Biochemist: The target is 3-hexulose-6-phosphate isomerase from Methanococcales.

Target sequence: MSKLEELDIVSNNILILKKFYTNDEWKNKLDSLIDRIIKAKKIFIFGVGRSGYIGRCFAMRLMHLGFKSYFVGETTTPSYEKDDLLILISGSGRTESVLTVAKKAKNINNNIIAIVCECGNVVEFADLTIPLEVKKSKYLPMGTTFEETALIFLDLVIAEIMKRLNLDESEIIKRHCNLL

Starting minibinder sequence: GRRLFDEFARFDADDLLRELSEAEDDPDAYAAYYRRVLGPDAEYYADDYPEKGLMSPYDLRSFILDYRRALRRQ

In silico complex, binder last:
Amino acid sequence: MSKLEELDIVSNNILILKKFYTNDEWKNKLDSLIDRIIKAKKIFIFGVGRSGYIGRCFAMRLMHLGFKSYFVGETTTPSYEKDDLLILISGSGRTESVLTVAKKAKNINNNIIAIVCECGNVVEFADLTIPLEVKKSKYLPMGTTFEETALIFLDLVIAEIMKRLNLDESEIIKRHCNLL
Amino acid sequence: GRRLFDEFARFDADDLLRELSEAEDDPDAYAAYYRRVLGPDAEYYADDYPEKGLMSPYDLRSFILDYRRALRRQ
Repeated sequence: MSKLEELDIVSNNILILKKFYTNDEWKNKLDSLIDRIIKAKKIFIFGVGRSGYIGRCFAMRLMHLGFKSYFVGETTTPSYEKDDLLILISGSGRTESVLTVAKKAKNINNNIIAIVCECGNVVEFADLTIPLEVKKSKYLPMGTTFEETALIFLDLVIAEIMKRLNLDESEIIKRHCNLL
Repeated sequence: GRRLFDEFARFDADDLLRELSEAEDDPDAYAAYYRRVLGPDAEYYADDYPEKGLMSPYDLRSFILDYRRALRRQ
């Protein structure tokens, strides 16, 4: 018998994302996320460890589409203001630095989105909560299955934005760093 | 389909969250809570939680939290 257990787990977790396209209540969450992204003056993204790398991937793609997007704590990241959006990525929802960022942002506005596997403390500060509850495995350790599902989810968000704004790859190429 | 917020509006949002926390670790208690909160159309809201016809506690909590936040913004 073939040993494809990890691949099957990953595939099934990704297939859970279909609900954002087939279930009206989940479509409403996706639409709310996209509407907030399009409406925001600036977009701030934060996560720790591998969730941070996923956040940086998303920030770059949003910049490619012409958005003012930043990862929290980098050299050019500006002040968070009233008309800005914060997107937090945390598997547990209990990461201390993510909570600190959420608390500070909540004092400024009510535009915080939490992408989580578990509804930990951070969701108390979120104005929209997007749970990506995934199955774990012994050989897909810690946050791996959440993190890969979150990356794909956010790439699908980019795809939806491109469709709604009638953007294509030429828009990305124009904004991509040409010194590399 | 029916909007979840209309179902939640029949209850106090803080009570919904507290009662979910009390029920979520017991499958039978959670199923009873789920059907009580979402009413006769509860199966329309379901996803692939282990016993088909239920949304997971984490997913349901996320919608209740969104509802409570929407109330506080009004």

Structural biologist: All the structures and binding changes here are computed predictions, not measurements.

Biochemist: The first variant is R2N+Y58L. What do the old residues touch, and how does it fare?

Structural biologist: Binder Arg2 grazes target Glu25, while Tyr58, in binder helix 4, rests against target Glu118 and Glu133. Computed binding goes up sharply, and this becomes the reference, the design that subsequent swaps build on. Asn2 stays peripheral. Leu58 keeps the tyrosine's partners and adds target Cys117, Cys119 and Pro131. A compact hydrophobic side chain may fit this patch better, though the pairing prevents crediting either swap alone.

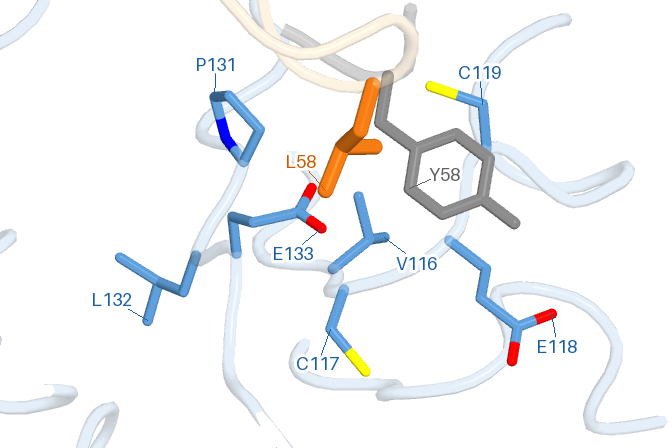
Y58L, with the old side chain gray, the new one orange, and target residues including Cys117, Pro131 and Glu133 blue. Throughout, dashed lines are the polar contacts of just the one model drawn; only those that persist from model to model count as bonds in the text.

Biochemist: What about Y49Q+R61M?

Structural biologist: Tyr49, in a binder loop, lies against target Lys18, and Arg61, in helix 4, against target Cys119. The pair is predicted to be deleterious. Gln49 has no lasting contact, whereas Met61 still meets the cysteine. Losing either the aromatic packing or the positive charge could be responsible.

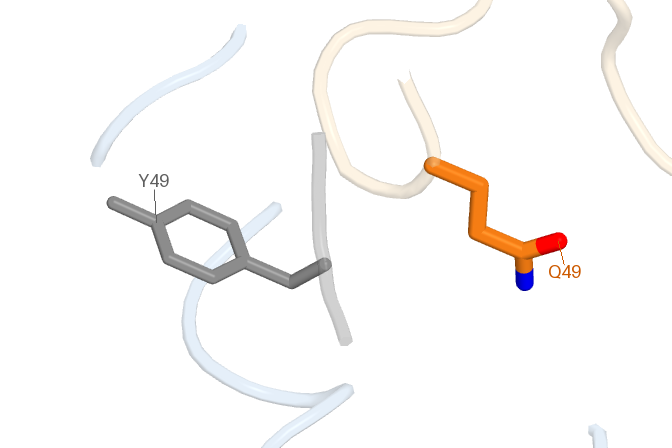
Y49Q, with the old binder superimposed on the new pose and no target residue near enough to draw.

Biochemist: How does R61I+S62Y do?

Structural biologist: Binder Arg61 touches target Cys119; its neighbor Ser62 hydrogen-bonds to target Lys29 and nestles against Thr129 and Pro131. The calculation strongly disfavors this variant and cannot place it reliably. A ring may be too large for the serine's space, although Ile61 could contribute.

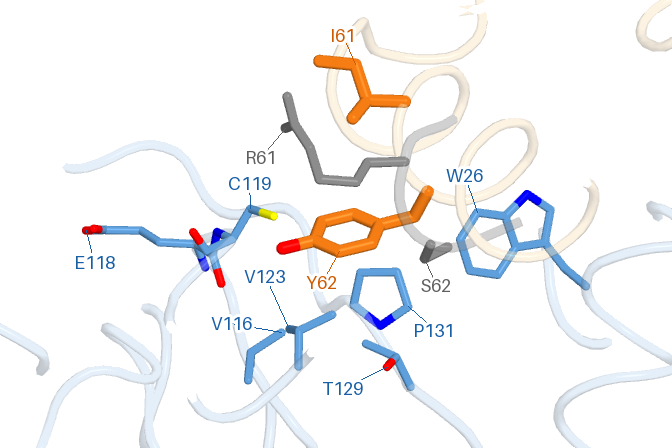
R61I+S62Y near target Cys119, Thr129 and Pro131.

Biochemist: And P50Y?

Structural biologist: Pro50, in a binder loop, leans on target Asn12. The swap is predicted to be beneficial and joins the reference. Tyr50 itself finds no steady partner, but binder Asp47, Tyr49 and Met55 gain packing against target Lys19, Ile16 and Trp26, respectively. Proline restricts the backbone, so replacing it perhaps lets the loop settle more closely.

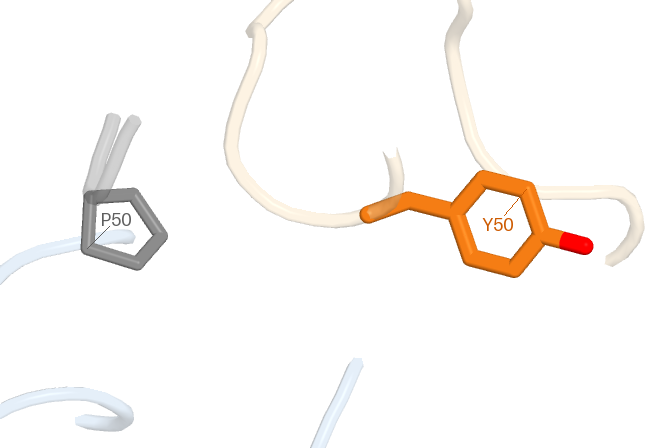
P50Y, with the old binder overlaid on the new pose and no target residue within drawing range.

Biochemist: What happens with M55H+S62E?

Structural biologist: Binder loop residue Met55 contacts target Trp26, and binder Ser62 sits among target Lys29, Thr129 and Pro131. Computed binding falls steeply, with no dependable pose to inspect. Glutamate might seem a natural partner for the lysine, but it may not fit. Histidine could also spoil the methionine's nonpolar contact.

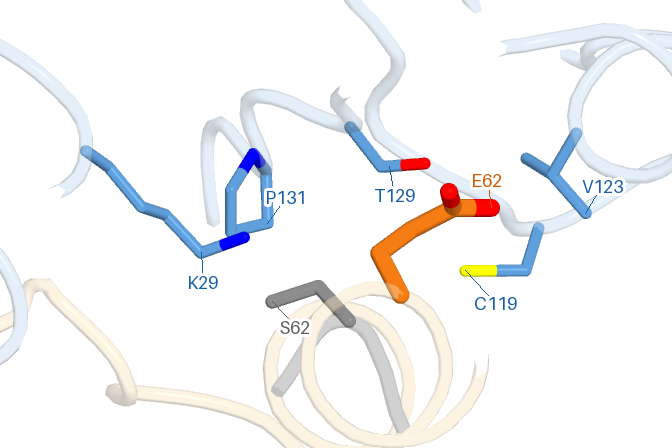
S62E, overlaid on the reference pose, near target Lys29, Thr129 and Pro131.

Biochemist: What does L58K do?

Structural biologist: Binder Leu58 lies against target Cys117, Glu118, Pro131 and Glu133. Lysine is strongly disfavored by the calculation, even though it forms a salt bridge with Glu133 and a hydrogen bond to the Cys117 backbone. Binder Asp47, Met55 and Ser56 all lose packing. The new polar bonds probably fail to repay the cost of drawing a charge out of water into a partly nonpolar site.

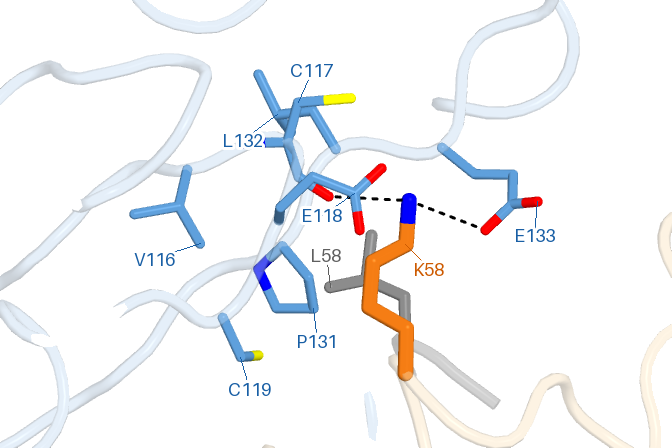
L58K beside target Cys117, Pro131 and Glu133.

Biochemist: How about D47G?

Structural biologist: Asp47, in a binder loop, forms a salt bridge with target Lys19 and also touches Trp26. The swap is predicted to be neutral, so the reference stands. Gly47 only brushes target Thr22, and binder Asp59 loses its hydrogen bond to Trp26. New contacts may compensate: the binder's Tyr45 backbone bonds to target Asn23, and its Tyr49 reaches Lys19.

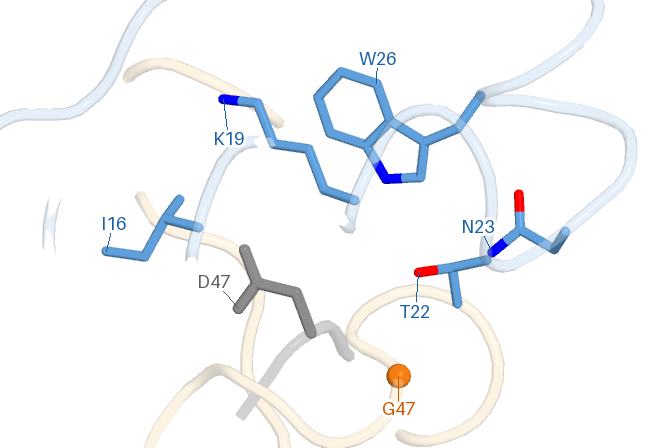
D47G with target Lys19, Thr22, Asn23 and Trp26.

Biochemist: Where does L4Y+R61E land?

Structural biologist: Leu4, in binder helix 1, meets target Glu25, and binder Arg61 meets target Cys119. Together the swaps are predicted to be highly deleterious, and no trustworthy arrangement emerges. Added bulk at position 4 could matter, as could reversing the charge at 61 near an acidic stretch of the target.

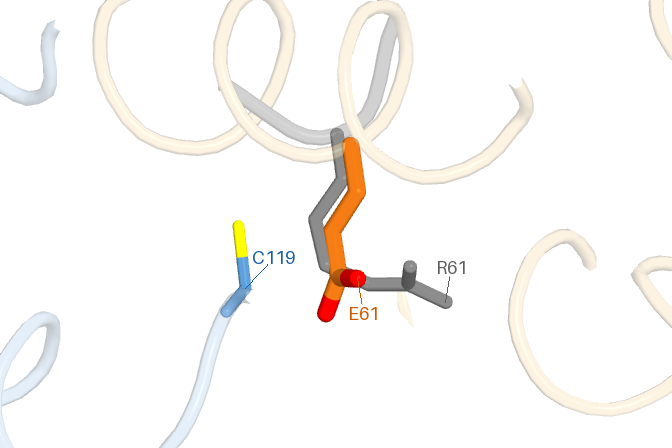
R61E, superimposed on the reference pose, beside target Cys119.

Biochemist: And L4K+D66E?

Structural biologist: Binder Leu4 touches target Glu25, while Asp66, in helix 4, forms a salt bridge with target Lys29. Computed binding drops greatly, leaving the binder's placement uncertain. Both new charges look complementary to the target, so the trouble may be glutamate's extra length or the loss of leucine's packing.

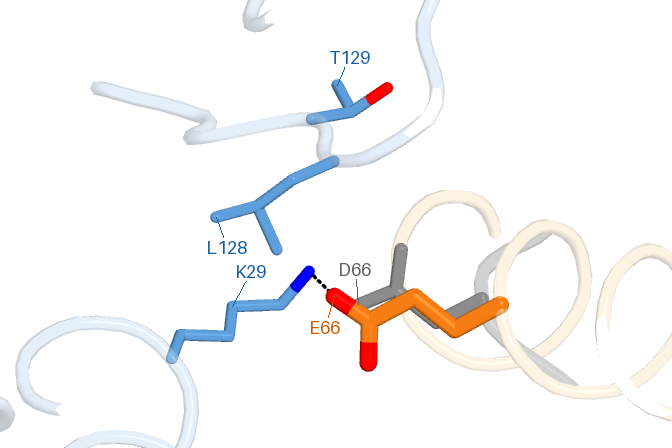
D66E near target Lys29, Leu128 and Thr129.

Biochemist: What comes of F63Y?

Structural biologist: Phe63, in binder helix 4, lies across target Glu25, Trp26 and Lys29. The calculation disfavors tyrosine by a wide margin. The ring keeps those partners and adds hydrogen bonds to the Glu25 and Trp26 backbone, but binder Asp47 loses target Lys19, and binder Met55 loses Trp26. Accommodating the hydroxyl, and stripping its water, may cost more than the bonds return.

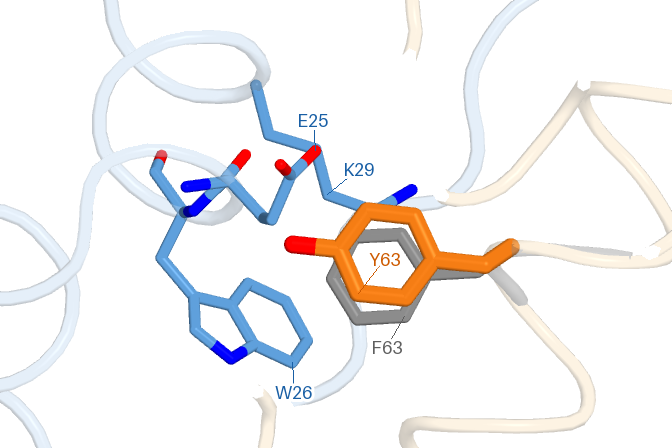
F63Y against target Glu25, Trp26 and Lys29.

Biochemist: How does D59N compare?

Structural biologist: Asp59, in binder helix 4, forms a salt bridge with target Lys19, hydrogen-bonds to Trp26 and touches Pro131, but sits near the like charge of Glu133. Computed binding goes down. Asn59 retains only packing against Trp26, and several binder loop contacts disappear. The salt bridge and hydrogen bond apparently outweigh any relief from repulsion.

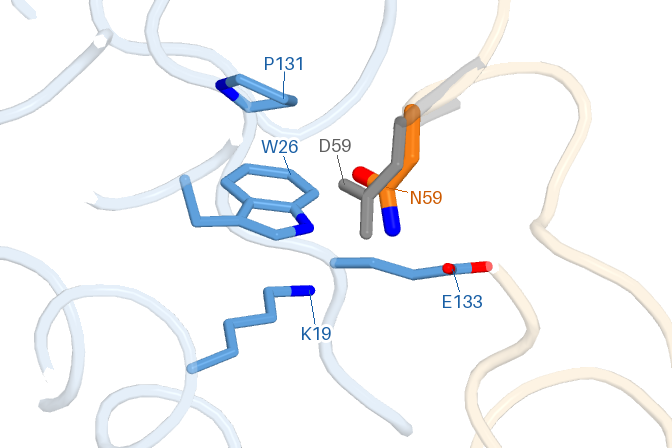
D59N among target Lys19, Trp26, Pro131 and Glu133.

Biochemist: What about S62V?

Structural biologist: Binder Ser62 offers a hydrogen bond to target Lys29 while touching Thr129 and Pro131. Valine is predicted to be deleterious. It preserves the packing but loses that bond; the binder's Asp47 salt bridge and its Leu65 contact with target Val123 also go. This suggests that the hydroxyl matters, or that even a small branched side chain is awkward here.

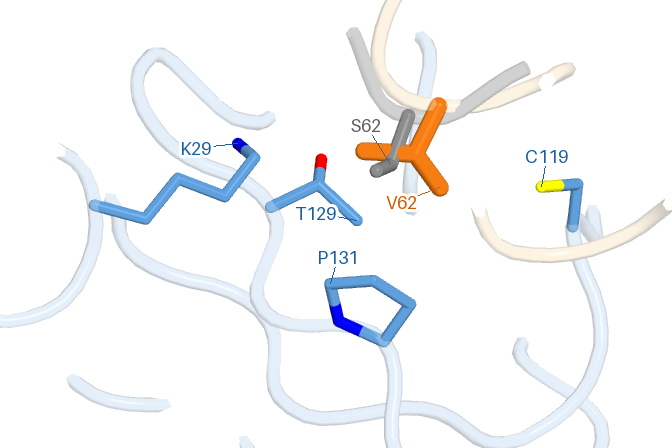
S62V beside target Lys29, Thr129 and Pro131.

Biochemist: And Y49S?

Structural biologist: In the current reference, binder Tyr49 rests on target Asn12 and Ile16. Computed binding is essentially unchanged, and the swap is not kept. Ser49 merely skims Ile16, so the ring's packing seems to contribute little in this setting.

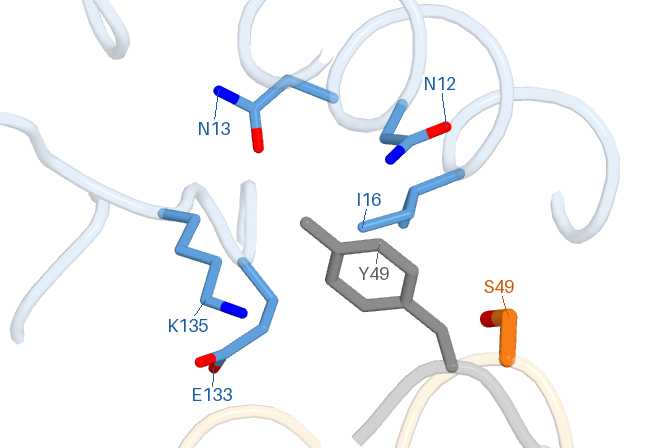
Y49S near target Asn12, Asn13 and Ile16.

Biochemist: What does S62Y do alone?

Structural biologist: It replaces the binder serine that contacts target Lys29, Thr129 and Pro131. The swap is heavily disfavored by the calculation, and no credible docking remains. Tyrosine is therefore disruptive without R61I. Since valine is less costly, crowding probably adds to the loss of the serine's hydrogen bond.

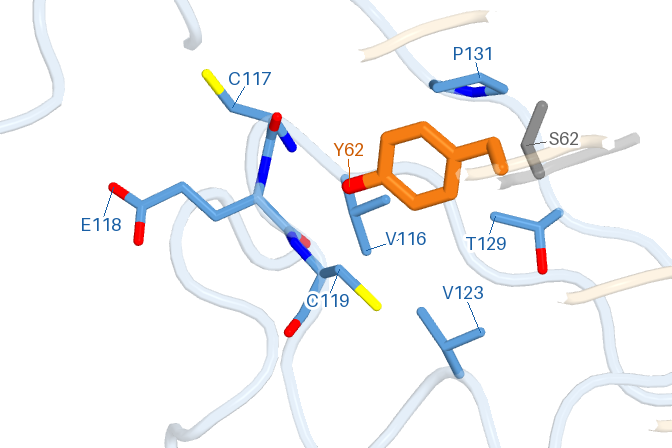
S62Y amid target Cys119, Val123, Thr129 and Pro131.

Biochemist: How does R69A fare?

Structural biologist: Arg69, in binder helix 4, hydrogen-bonds to target Thr129 and the backbone of Val123 and Ala126, and lies along Ala126 through Leu128. Alanine is favored by the calculation and enters the reference. Ala69 touches only target Asp127, but binder Asp66 gains packing with Leu128 and a bond to the Thr129 backbone, while binder Arg73 gains contact with target Asn110. Trimming a long side chain may let the helix seat better.

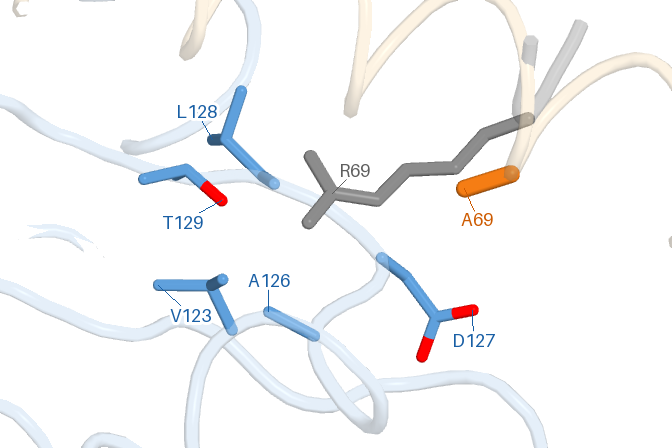
R69A with target Val123 and Ala126 through Thr129.

Biochemist: What does F63Y do in this reference?

Structural biologist: Binder Phe63 still covers target Glu25, Trp26 and Lys29. Computed binding goes down, though less severely than before. Tyr63 makes the same backbone hydrogen bonds, while binder Tyr49 trades target Leu15 for Lys19. The earlier loop losses do not recur, which points toward the hydroxyl itself as the burden.

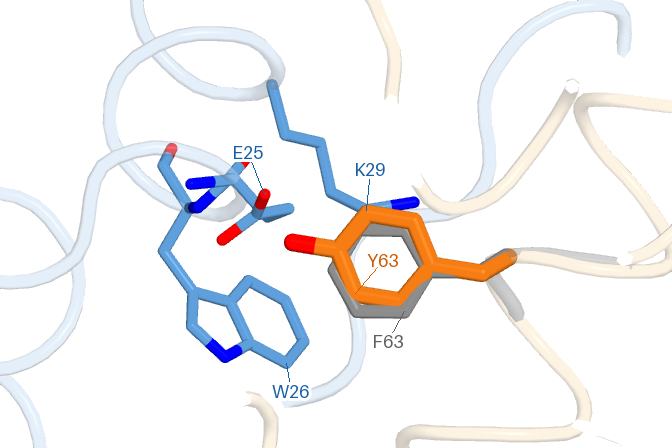
F63Y alongside target Glu25, Trp26 and Lys29.

Biochemist: And D47Q+R61I?

Structural biologist: Binder Asp47 now only grazes target Lys19 and Trp26, and binder Arg61 remains against target Cys119. The combination is predicted to be strongly deleterious. Without a reliable pose, contacts cannot explain why. The earlier tolerance of glycine at 47 casts suspicion on Ile61, whose branching suits helices less well, but that swap is not isolated.

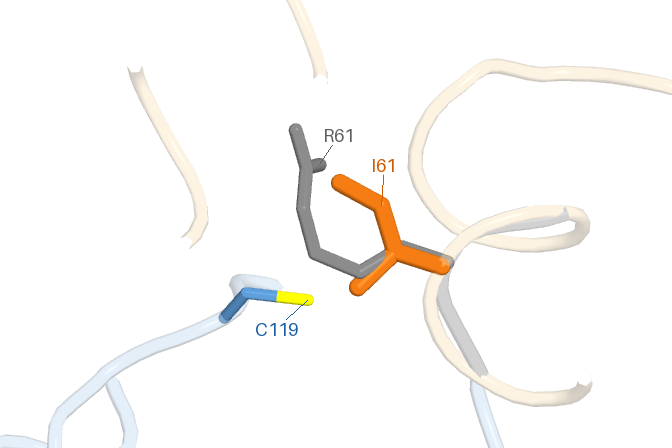
R61I next to target Cys119.

Biochemist: What about L58A?

Structural biologist: Binder Leu58 occupies the patch formed by target Cys117, Glu118, Pro131 and Glu133. With alanine, computed binding goes down. Ala58 makes only glancing contact with target Cys119, Pro131 and Glu133, so a methyl group is probably too short to fill the site.

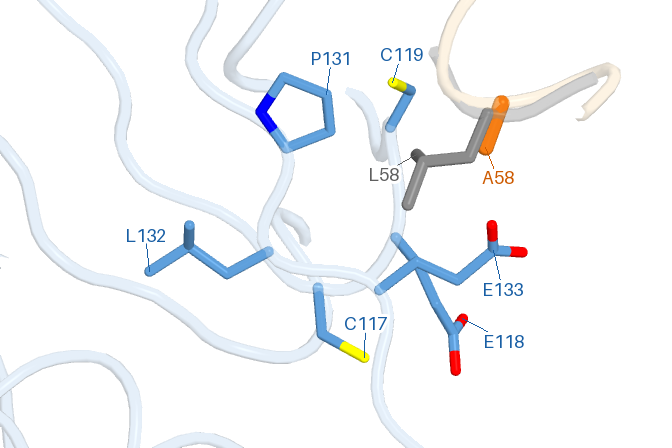
L58A near target Cys119, Pro131 and Glu133.

Biochemist: Which design ranks highest overall?

Structural biologist: The one carrying R2N+P50Y+Y58L+R69A. Its computed binding is far better than that of the starting design, and its interface is predicted with confidence.

Its sequence: GNRLFDEFARFDADDLLRELSEAEDDPDAYAAYYRRVLGPDAEYYADDYYEKGLMSPLDLRSFILDYRAALRRQ

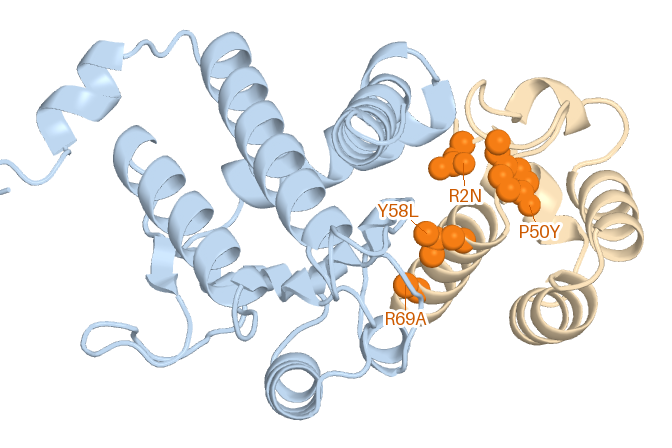
The whole final complex, with the target pale blue, the binder pale orange, and side chains that differ from the start as orange spheres.

Biochemist: So what does this target want from a binder?

Structural biologist: The predictions favor an interface carried by binder helix 4. At 58, they prefer a medium-sized hydrophobic residue, leucine, against target Cys117 and Pro131. At 59, they favor aspartate, facing target Lys19 and Trp26. Position 62 does best with a small serine that bonds to target Lys29, and 63 with an unadorned phenylalanine ring. At 69, alanine outranks arginine, apparently by helping its neighbors engage.

Binder Arg61 and Asp66 are sensible to retain, although the evidence comes only from paired swaps. The binder loop is more forgiving, accepting glycine at 47 or serine at 49 and doing better with tyrosine than proline at 50.

The predictions argue against lysine or alanine at 58, neutralizing 59, enlarging 62 and adding a hydroxyl at 63. At 58, 63 and 69, fit appears to count for more than additional polar bonds.